The target was a HicA-like toxin of a HicAB toxin-antitoxin system from Chromatiaceae.

Target sequence: MMVSTNPDVRALVRWALKQYPWLCLEPGSKHWRLRSERSQDFTPIPVSPSEFKVVKQLRAQIRRLAQQGRGLIDSKRR

Starting nanobody, numbered sequentially along the chain: QVQLVESGGGLVQAGGSLRLSCAASGNIASLGIMGWYRQTPGSQRELVATIGIIGGRFAGNTNYVDSVKGRFTISGDNAKNTVYLQMSSLKPEDTAVYYCNLKNFYPGEGLRVFYWGQGTQVTVSS

The two are predicted to dock like this:
Amino acid sequence: MMVSTNPDVRALVRWALKQYPWLCLEPGSKHWRLRSERSQDFTPIPVSPSEFKVVKQLRAQIRRLAQQGRGLIDSKRR
Amino acid sequence: QVQLVESGGGLVQAGGSLRLSCAASGNIASLGIMGWYRQTPGSQRELVATIGIIGGRFAGNTNYVDSVKGRFTISGDNAKNTVYLQMSSLKPEDTAVYYCNLKNFYPGEGLRVFYWGQGTQVTVSS
Repeated sequence: MMVSTNPDVRALVRWALKQYPWLCLEPGSKHWRLRSERSQDFTPIPVSPSEFKVVKQLRAQIRRLAQQGRGLIDSKRR
Repeated sequence: QVQLVESGGGLVQAGGSLRLSCAASGNIASLGIMGWYRQTPGSQRELVATIGIIGGRFAGNTNYVDSVKGRFTISGDNAKNTVYLQMSSLKPEDTAVYYCNLKNFYPGEGLRVFYWGQGTQVTVSS
């Protein structure tokens, strides 16, 4: 499964899913999304980013998403 | 990609029964969980029932929220890639939008992908 054509974006997504067990992938209209079980929000994943700054921006967005409170589903894992 | 289509909702009197269906179009991963959540306005989605997927087949590892145990039964049809929720002894408290959910796990790739249906309304009148 290819969430992005950019290998740095793919590596970042795999890192995020390992680092934050409450995140998951879901399909969006144009982009895959990272979604948190602890938040109402999501982060779209760029398919073919041309600028390296996009990868740094994505990392910050993922960290912000992962630090948010309760999400769409009440998780009972603790 | 997978699409989930729920059906079987409607209006029913308390004490009645309904059978919800969720058909998955596309390939189910070899490892996963499929099931049902429900939601009332202003609340988060609540787990209702799940069934495990092993080797691409519904495995019979079922789980239920306490409030529906003994009244609801989840089952799967591998030939149709469809799960069912048989709801019996329905109560007004069961009134909600019921959403189908599929969790595909790819442990070798370190990925997990969740899919949601659009929902089907169940209304239980007293």

All structures and binding outcomes here were predicted by computer, and none was measured.

## Mutant 1

L111I and F114L together gave a better predicted binder than the starting design. Both positions lie in the nanobody's CDR3 and kept their partners: 111 rested against target M1, L17 and L25, while 114 touched target C24 and made a backbone hydrogen bond with L25. Binder K103 gained a salt bridge to target E37, perhaps helped by the smaller side chain at 114. This mutant became the incumbent, the design to beat.

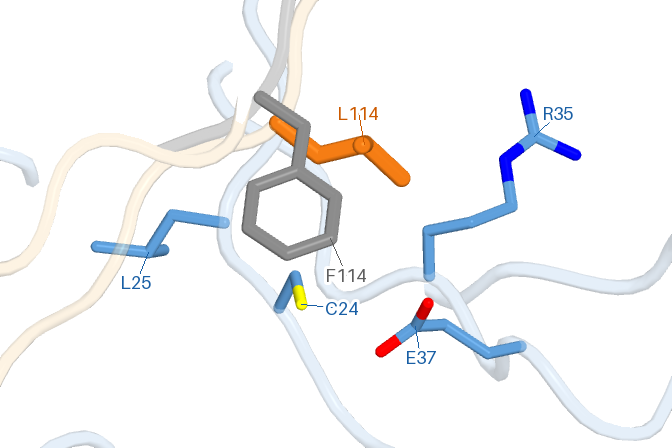
F114L near target C24, L25, R35 and E37, with the old side chain gray, the new one orange and target residues blue. Only one of the repeated predictions is pictured each time, with dashes for its possible hydrogen bonds; only those that persist from model to model count as bonds in the text.

## Mutant 2

With K103N, G110Y, R112Y and L114K, the nanobody was a far poorer predicted binder and had no reliable pose. In the incumbent, binder R112 hydrogen-bonded to the backbone of target L17, Y20, P21 and L23, and paired its own backbone with L25. Tyrosine cannot reproduce arginine's fan of hydrogen-bond donors, and N103 gave up the charge that met target E37. Either loss could have mattered.

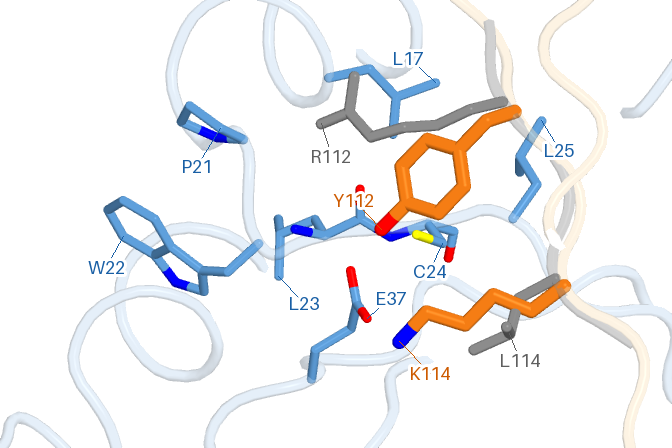
R112Y and L114K overlaid on the incumbent's pose, near target L17, P21, L23, C24 and E37.

## Mutant 3

E109K and G110L made a poorer predicted binder. Both CDR3 positions had only grazed the target, around M1, R14 and L17. K109 held no consistent contact, L110 merely brushed target L17, and neighboring binder I111 lost its packing against L17 and L25. Replacing a flexible glycine may have reshaped the loop.

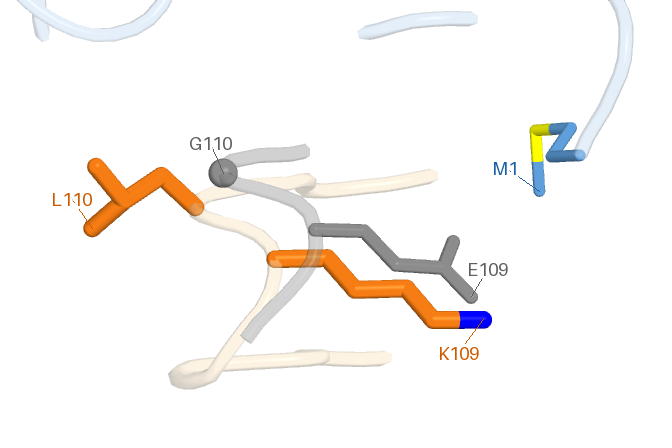
G110L and E109K near target M1.

## Mutant 4

A better predicted binder came from G52A and V113I, and it became the incumbent. Position 52, in CDR2, stayed out of steady contact. I113 met the same target residues as valine had, M1, L25 and W32, and its extra carbon may have filled that hydrophobic patch more fully, although binder I111 lost contact with target L17.

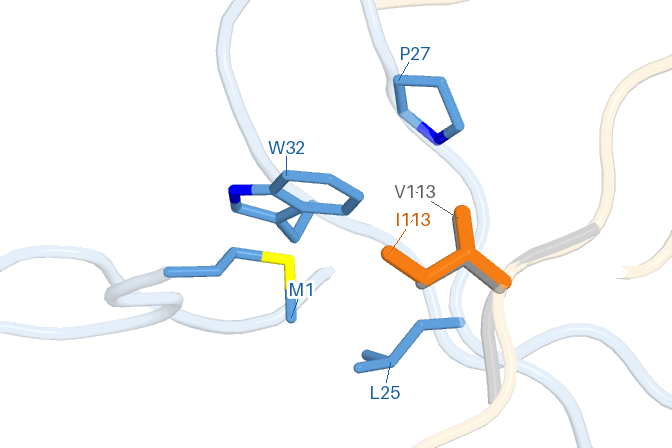
V113I against target M1, L25, P27 and W32.

## Mutant 5

K103N, I111V, R112F and I113L produced a much poorer predicted binder that could not be placed with confidence. The changes at 111 and 113 were conservative. The likelier causes were F112, whose ring cannot donate hydrogen bonds to the target backbone, and the loss of binder K103's salt bridge.

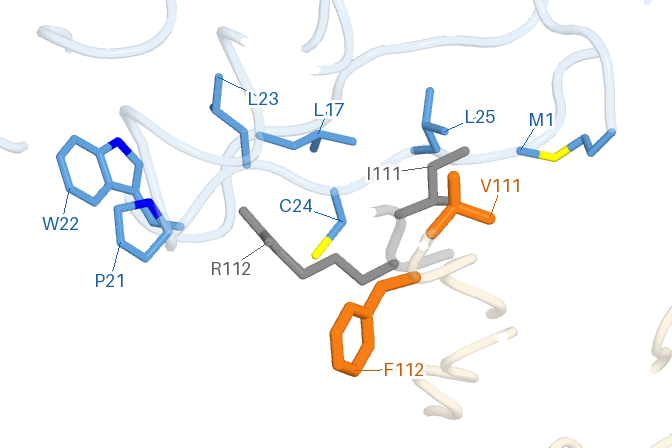
R112F and I111V overlaid on the incumbent's pose, near target M1, L17, P21, L23 and L25.

## Mutant 6

The pair Y106F and L114E was a far poorer predicted binder, with no dependable pose. Binder Y106 had made no steady contact, whereas L114 had lain against target C24. A glutamate there would sit near target E26 and E37, so charge repulsion was a plausible cause.

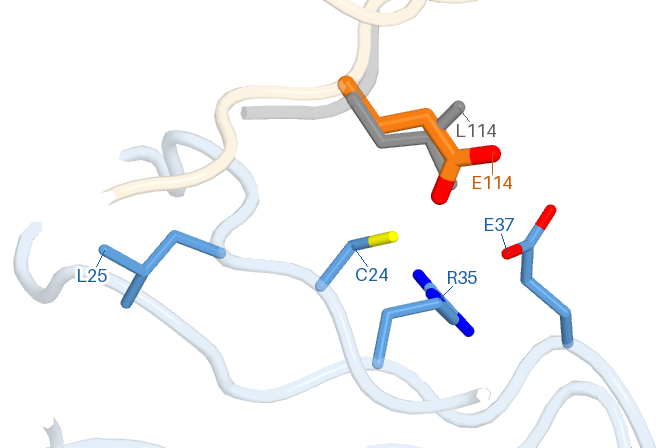
L114E overlaid on the incumbent's pose, near target C24, L25, R35 and E37.

## Mutant 7

L31I, A52G, I113V and L114Q left predicted binding about level, and the incumbent stayed. Positions 31, in CDR1, and 52 were not steady contacts, and V113 kept isoleucine's partners. The uncharged Q114 retained leucine's contacts and added a hydrogen bond to target E26, while framework Y37 of the binder gained one to target E37. These gains may have been offset by undoing mutant 4's changes.

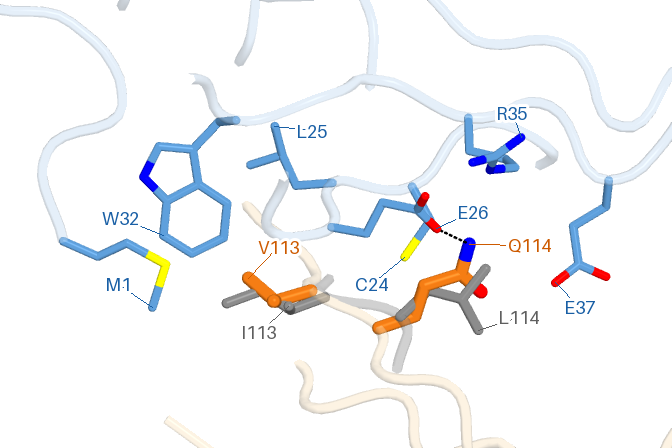
L114Q and I113V near target C24, L25, E26 and W32.

## Mutant 8

Combining I111K with R112A gave a far poorer predicted binder whose position was uncertain. Lysine brought a charge to where isoleucine had touched the nonpolar target residues M1 and L25. Alanine removed all of the arginine's side-chain hydrogen bonds, along with most of the surface that had lain against target L17, P21 and C24.

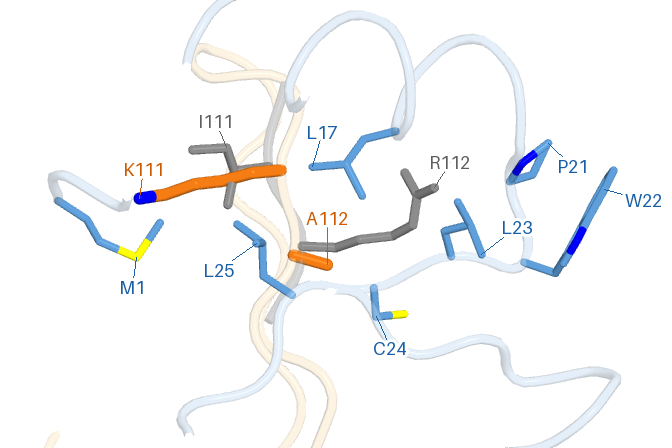
R112A and I111K overlaid on the incumbent's pose, near target M1, L17, P21, L23 and L25.

## Mutant 9

K103F and L114F also yielded a much poorer predicted binder, without a trustworthy pose. Phenylalanine at 114 had been compatible with the starting pose, which pointed toward the lost salt bridge from binder K103 to target E37. Two rings close together may also have crowded that spot.

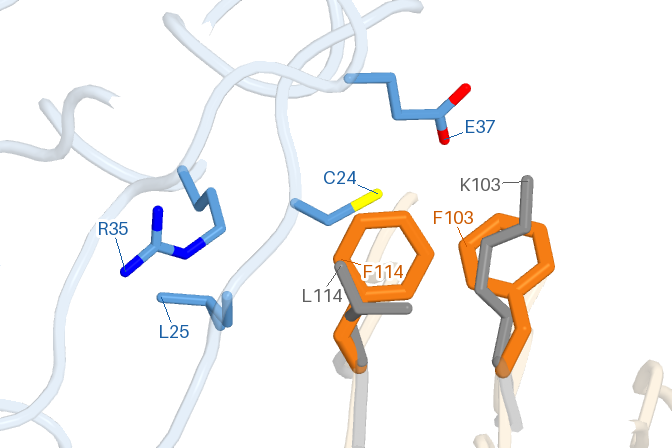
L114F and K103F near target C24, L25, R35 and E37.

## Mutant 10

Though chemically mild, E109D, I111V, R112K and Y115F added up to a far poorer predicted binder. K112 kept the backbone pairing with target L25, but of arginine's four other hydrogen-bond partners it reached only P21. V111 barely reached the target, D109 made no steady contact, and binder L114 came off target C24. F115 still rested on target P27. Positive charge alone seemed insufficient at 112.

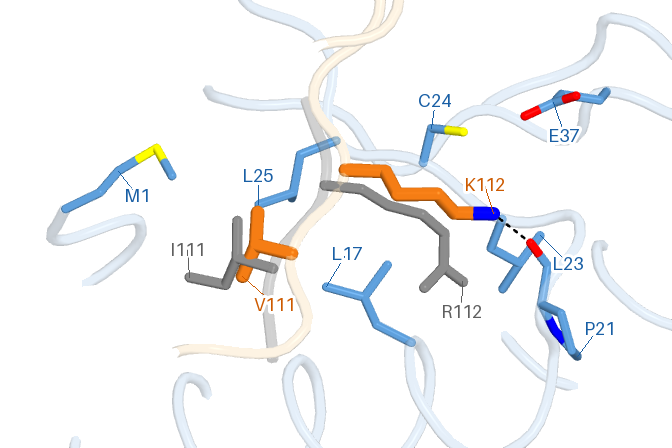
R112K and I111V near target M1, L17, P21, L23 and L25.

## Mutant 11

The mutant carrying K103E and R112S was a far poorer predicted binder and found no convincing pose. Binder E103 would face target E37 with a like charge, and serine is too short to span the backbone sites that arginine had reached.

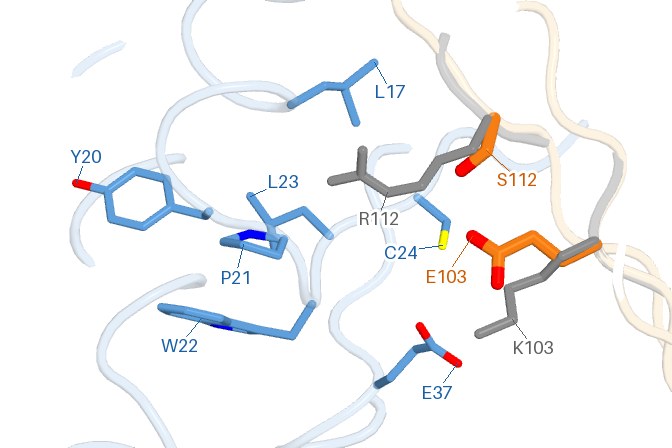
R112S and K103E overlaid on the incumbent's pose, near target L17, Y20, P21, L23 and E37.

## Mutant 12

R112I with Y115F made for a much poorer predicted binder, again lacking a reliable pose. Since F115 had kept its contact with target P27 in mutant 10, suspicion fell on I112, whose side chain offers no hydrogen bonds.

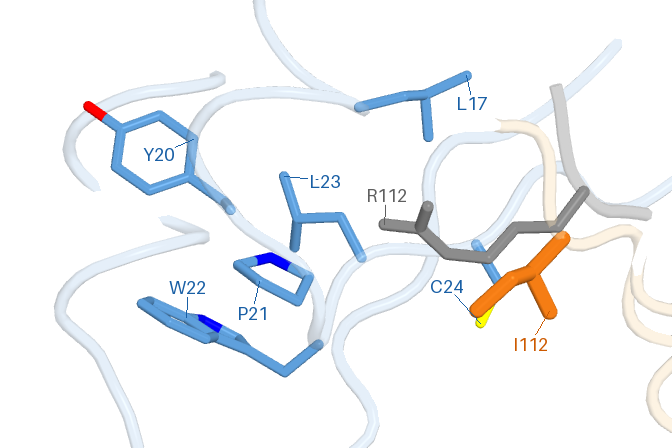
R112I near target L17, Y20, P21 and L23.

## Mutant 13

G32A, I111L, I113V and L114F resulted in a far poorer predicted binder. The last three restored the starting residues, and A32 in CDR1 had no steady contact. The interface actually spread: L111 touched target L17, F114 reached target E26, R35 and E37, and binder Y106 and E109 met target M1. The contacts did not explain the drop.

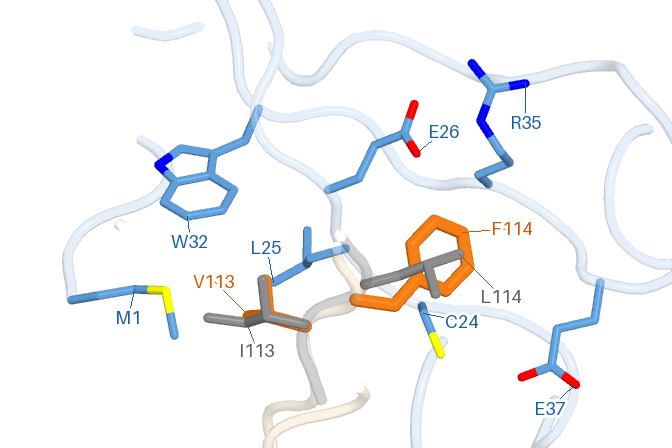
L114F and I113V near target C24, L25, E26, W32, R35 and E37.

## Mutant 14

R57K, Y106F, G108R and L114G gave a better predicted binder, which took over as the incumbent. Positions 57, in CDR2, and 106 and 108, in CDR3, had no steady contact before or after. G114 gave up packing on target C24 but kept the backbone bond with L25, and binder I111 lost target M1. In the framework, Y37 gained a hydrogen bond to target E37, and Q44 one to the backbone of target G69.

Removing the side chain at 114 may have let the framework settle closer, though no change was tested alone. Tolerance of Y106F here also pointed to L114E as the problem in mutant 6.

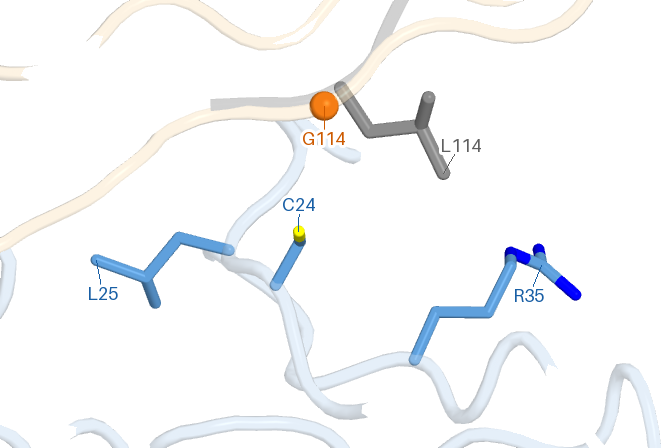
L114G near target C24, L25 and R35.

## Mutant 15

R112F plus I113L was a far poorer predicted binder than the new incumbent, and its pose was unresolved. Leucine preserved the hydrophobic character that faced target L25 and W32, so the missing arginine hydrogen bonds were again the likelier cause.

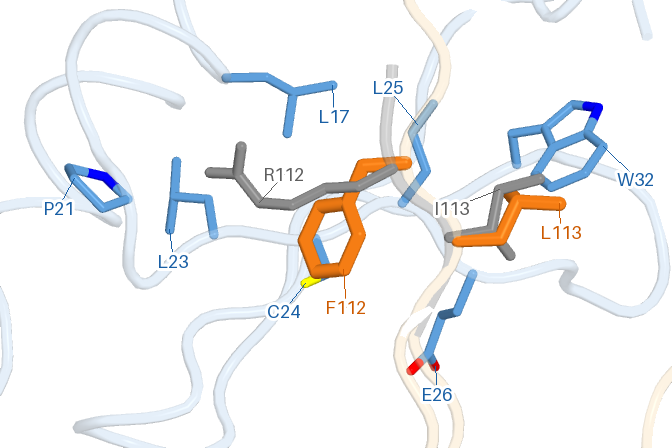
R112F and I113L overlaid on the incumbent's pose, near target L17, P21, L23, L25 and W32.

## Mutant 16

S30R, I111L, I113V and G114L led to a much poorer predicted binder with no credible pose. Binder S30, in CDR1, had made no steady contact, and each of the three CDR3 replacements had appeared in earlier designs with defined poses. Undoing earlier gains together may have contributed, but the contacts gave no clear reason.

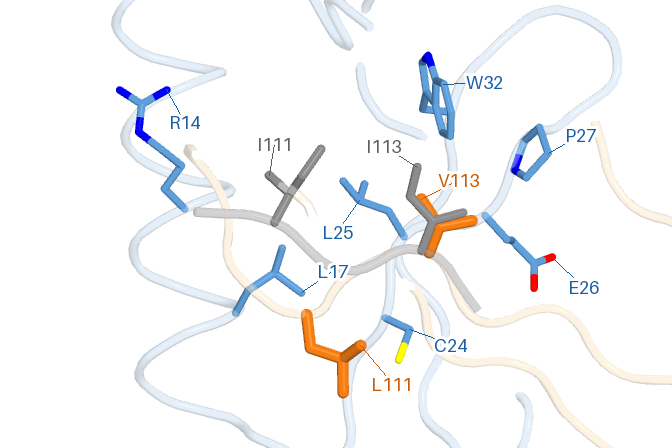
I111L and I113V overlaid on the incumbent's pose, near target L17, L25 and W32.

## Mutant 17

With I113Y and G114M came a far poorer predicted binder. Y113 added target M1 to its contacts with L25 and W32, and M114 lay against target C24, R35 and E37. However, binder Y37 lost target E37, and binder Q44 moved from target G69 to S39 and Q40. The added bulk may have displaced the framework.

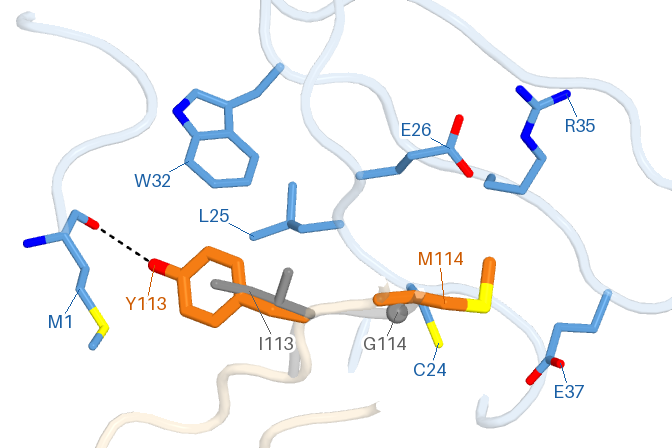
G114M and I113Y near target C24, L25, W32, R35 and E37.

## Mutant 18

R112L and I113V amounted to a far poorer predicted binder that could not be reliably placed. Valine at 113 had reached target L25 and W32 in several earlier designs. That implicated L112, which could offer packing but no side-chain hydrogen bonds.

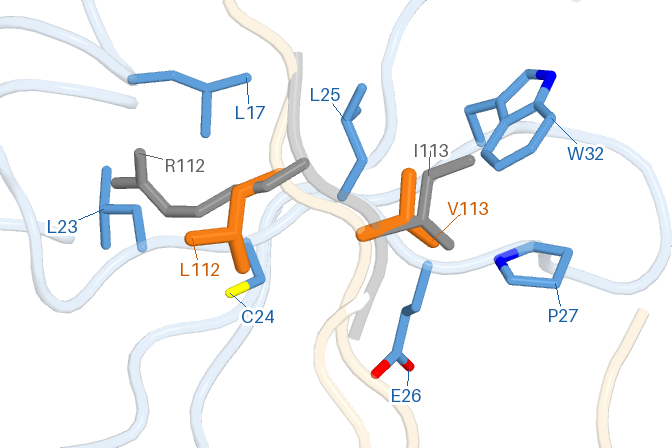
R112L and I113V overlaid on the incumbent's pose, near target L17, L23, L25 and W32.

## Mutant 19

I111T, R112Y, I113T and Y115I made a much poorer predicted binder, with no settled pose. The threonines put polar groups where isoleucines had met target L17, L25 and W32. The arginine network and the ring on target P27 were removed too, so no single cause stood out.

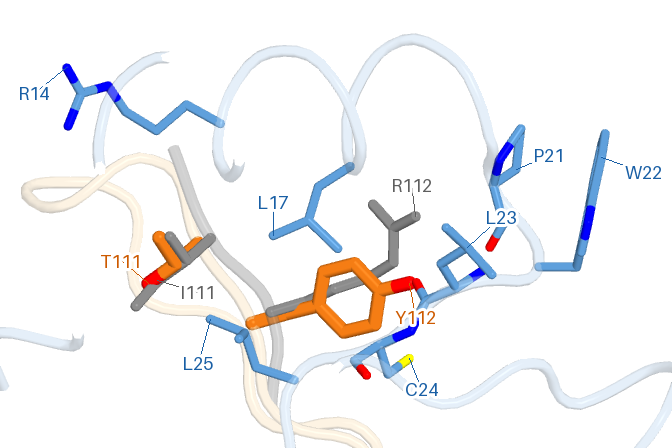
R112Y and I111T overlaid on the incumbent's pose, near target R14, L17, P21, L23 and L25.

## What the predictions favor

Mutant 14 was the best design overall, a far better predicted binder than the start, with a confidently modelled interface. It carried G52A, R57K, Y106F, G108R, L111I, V113I and F114G.

Final sequence: QVQLVESGGGLVQAGGSLRLSCAASGNIASLGIMGWYRQTPGSQRELVATIAIIGGKFAGNTNYVDSVKGRFTISGDNAKNTVYLQMSSLKPEDTAVYYCNLKNFFPREGIRIGYWGQGTQVTVSS

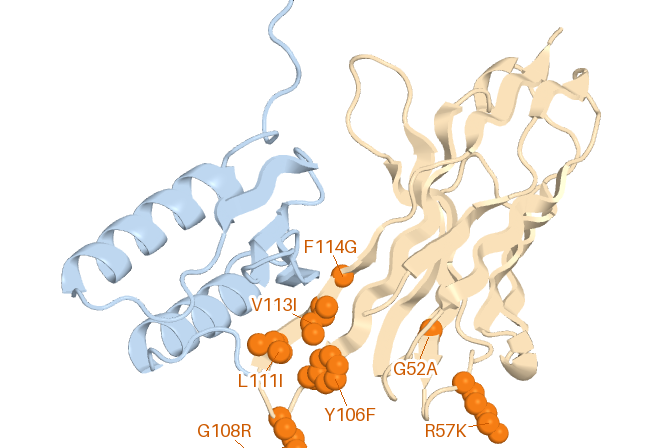
The final complex, with the target pale blue, the binder pale orange and side chains that differ from the start as orange spheres.

The predictions favored a CDR3 that paired its backbone with target L25 through positions 112 and 114, with arginine at 112 bonding to the backbone of target L17, Y20, P21 and L23. Every mutant lacking that arginine was a far poorer predicted binder, even with lysine, although all carried other changes. On either side, isoleucines at 111 and 113 suited the hydrophobic surface of target L17, L25 and W32, and binder Y115 covered target P27.

Target E37 was best served by a lysine at binder position 103, supported by framework Y37, while binder Q44 and R45 bonded to target G69 and Q40. Position 114 held glycine in the best design, and uncharged leucine or glutamine was tolerated in some backgrounds. The predictions argued against charge at 114, added bulk at 113 and 114 together, polar replacements at 111 and 113, and loss of either R112 or K103.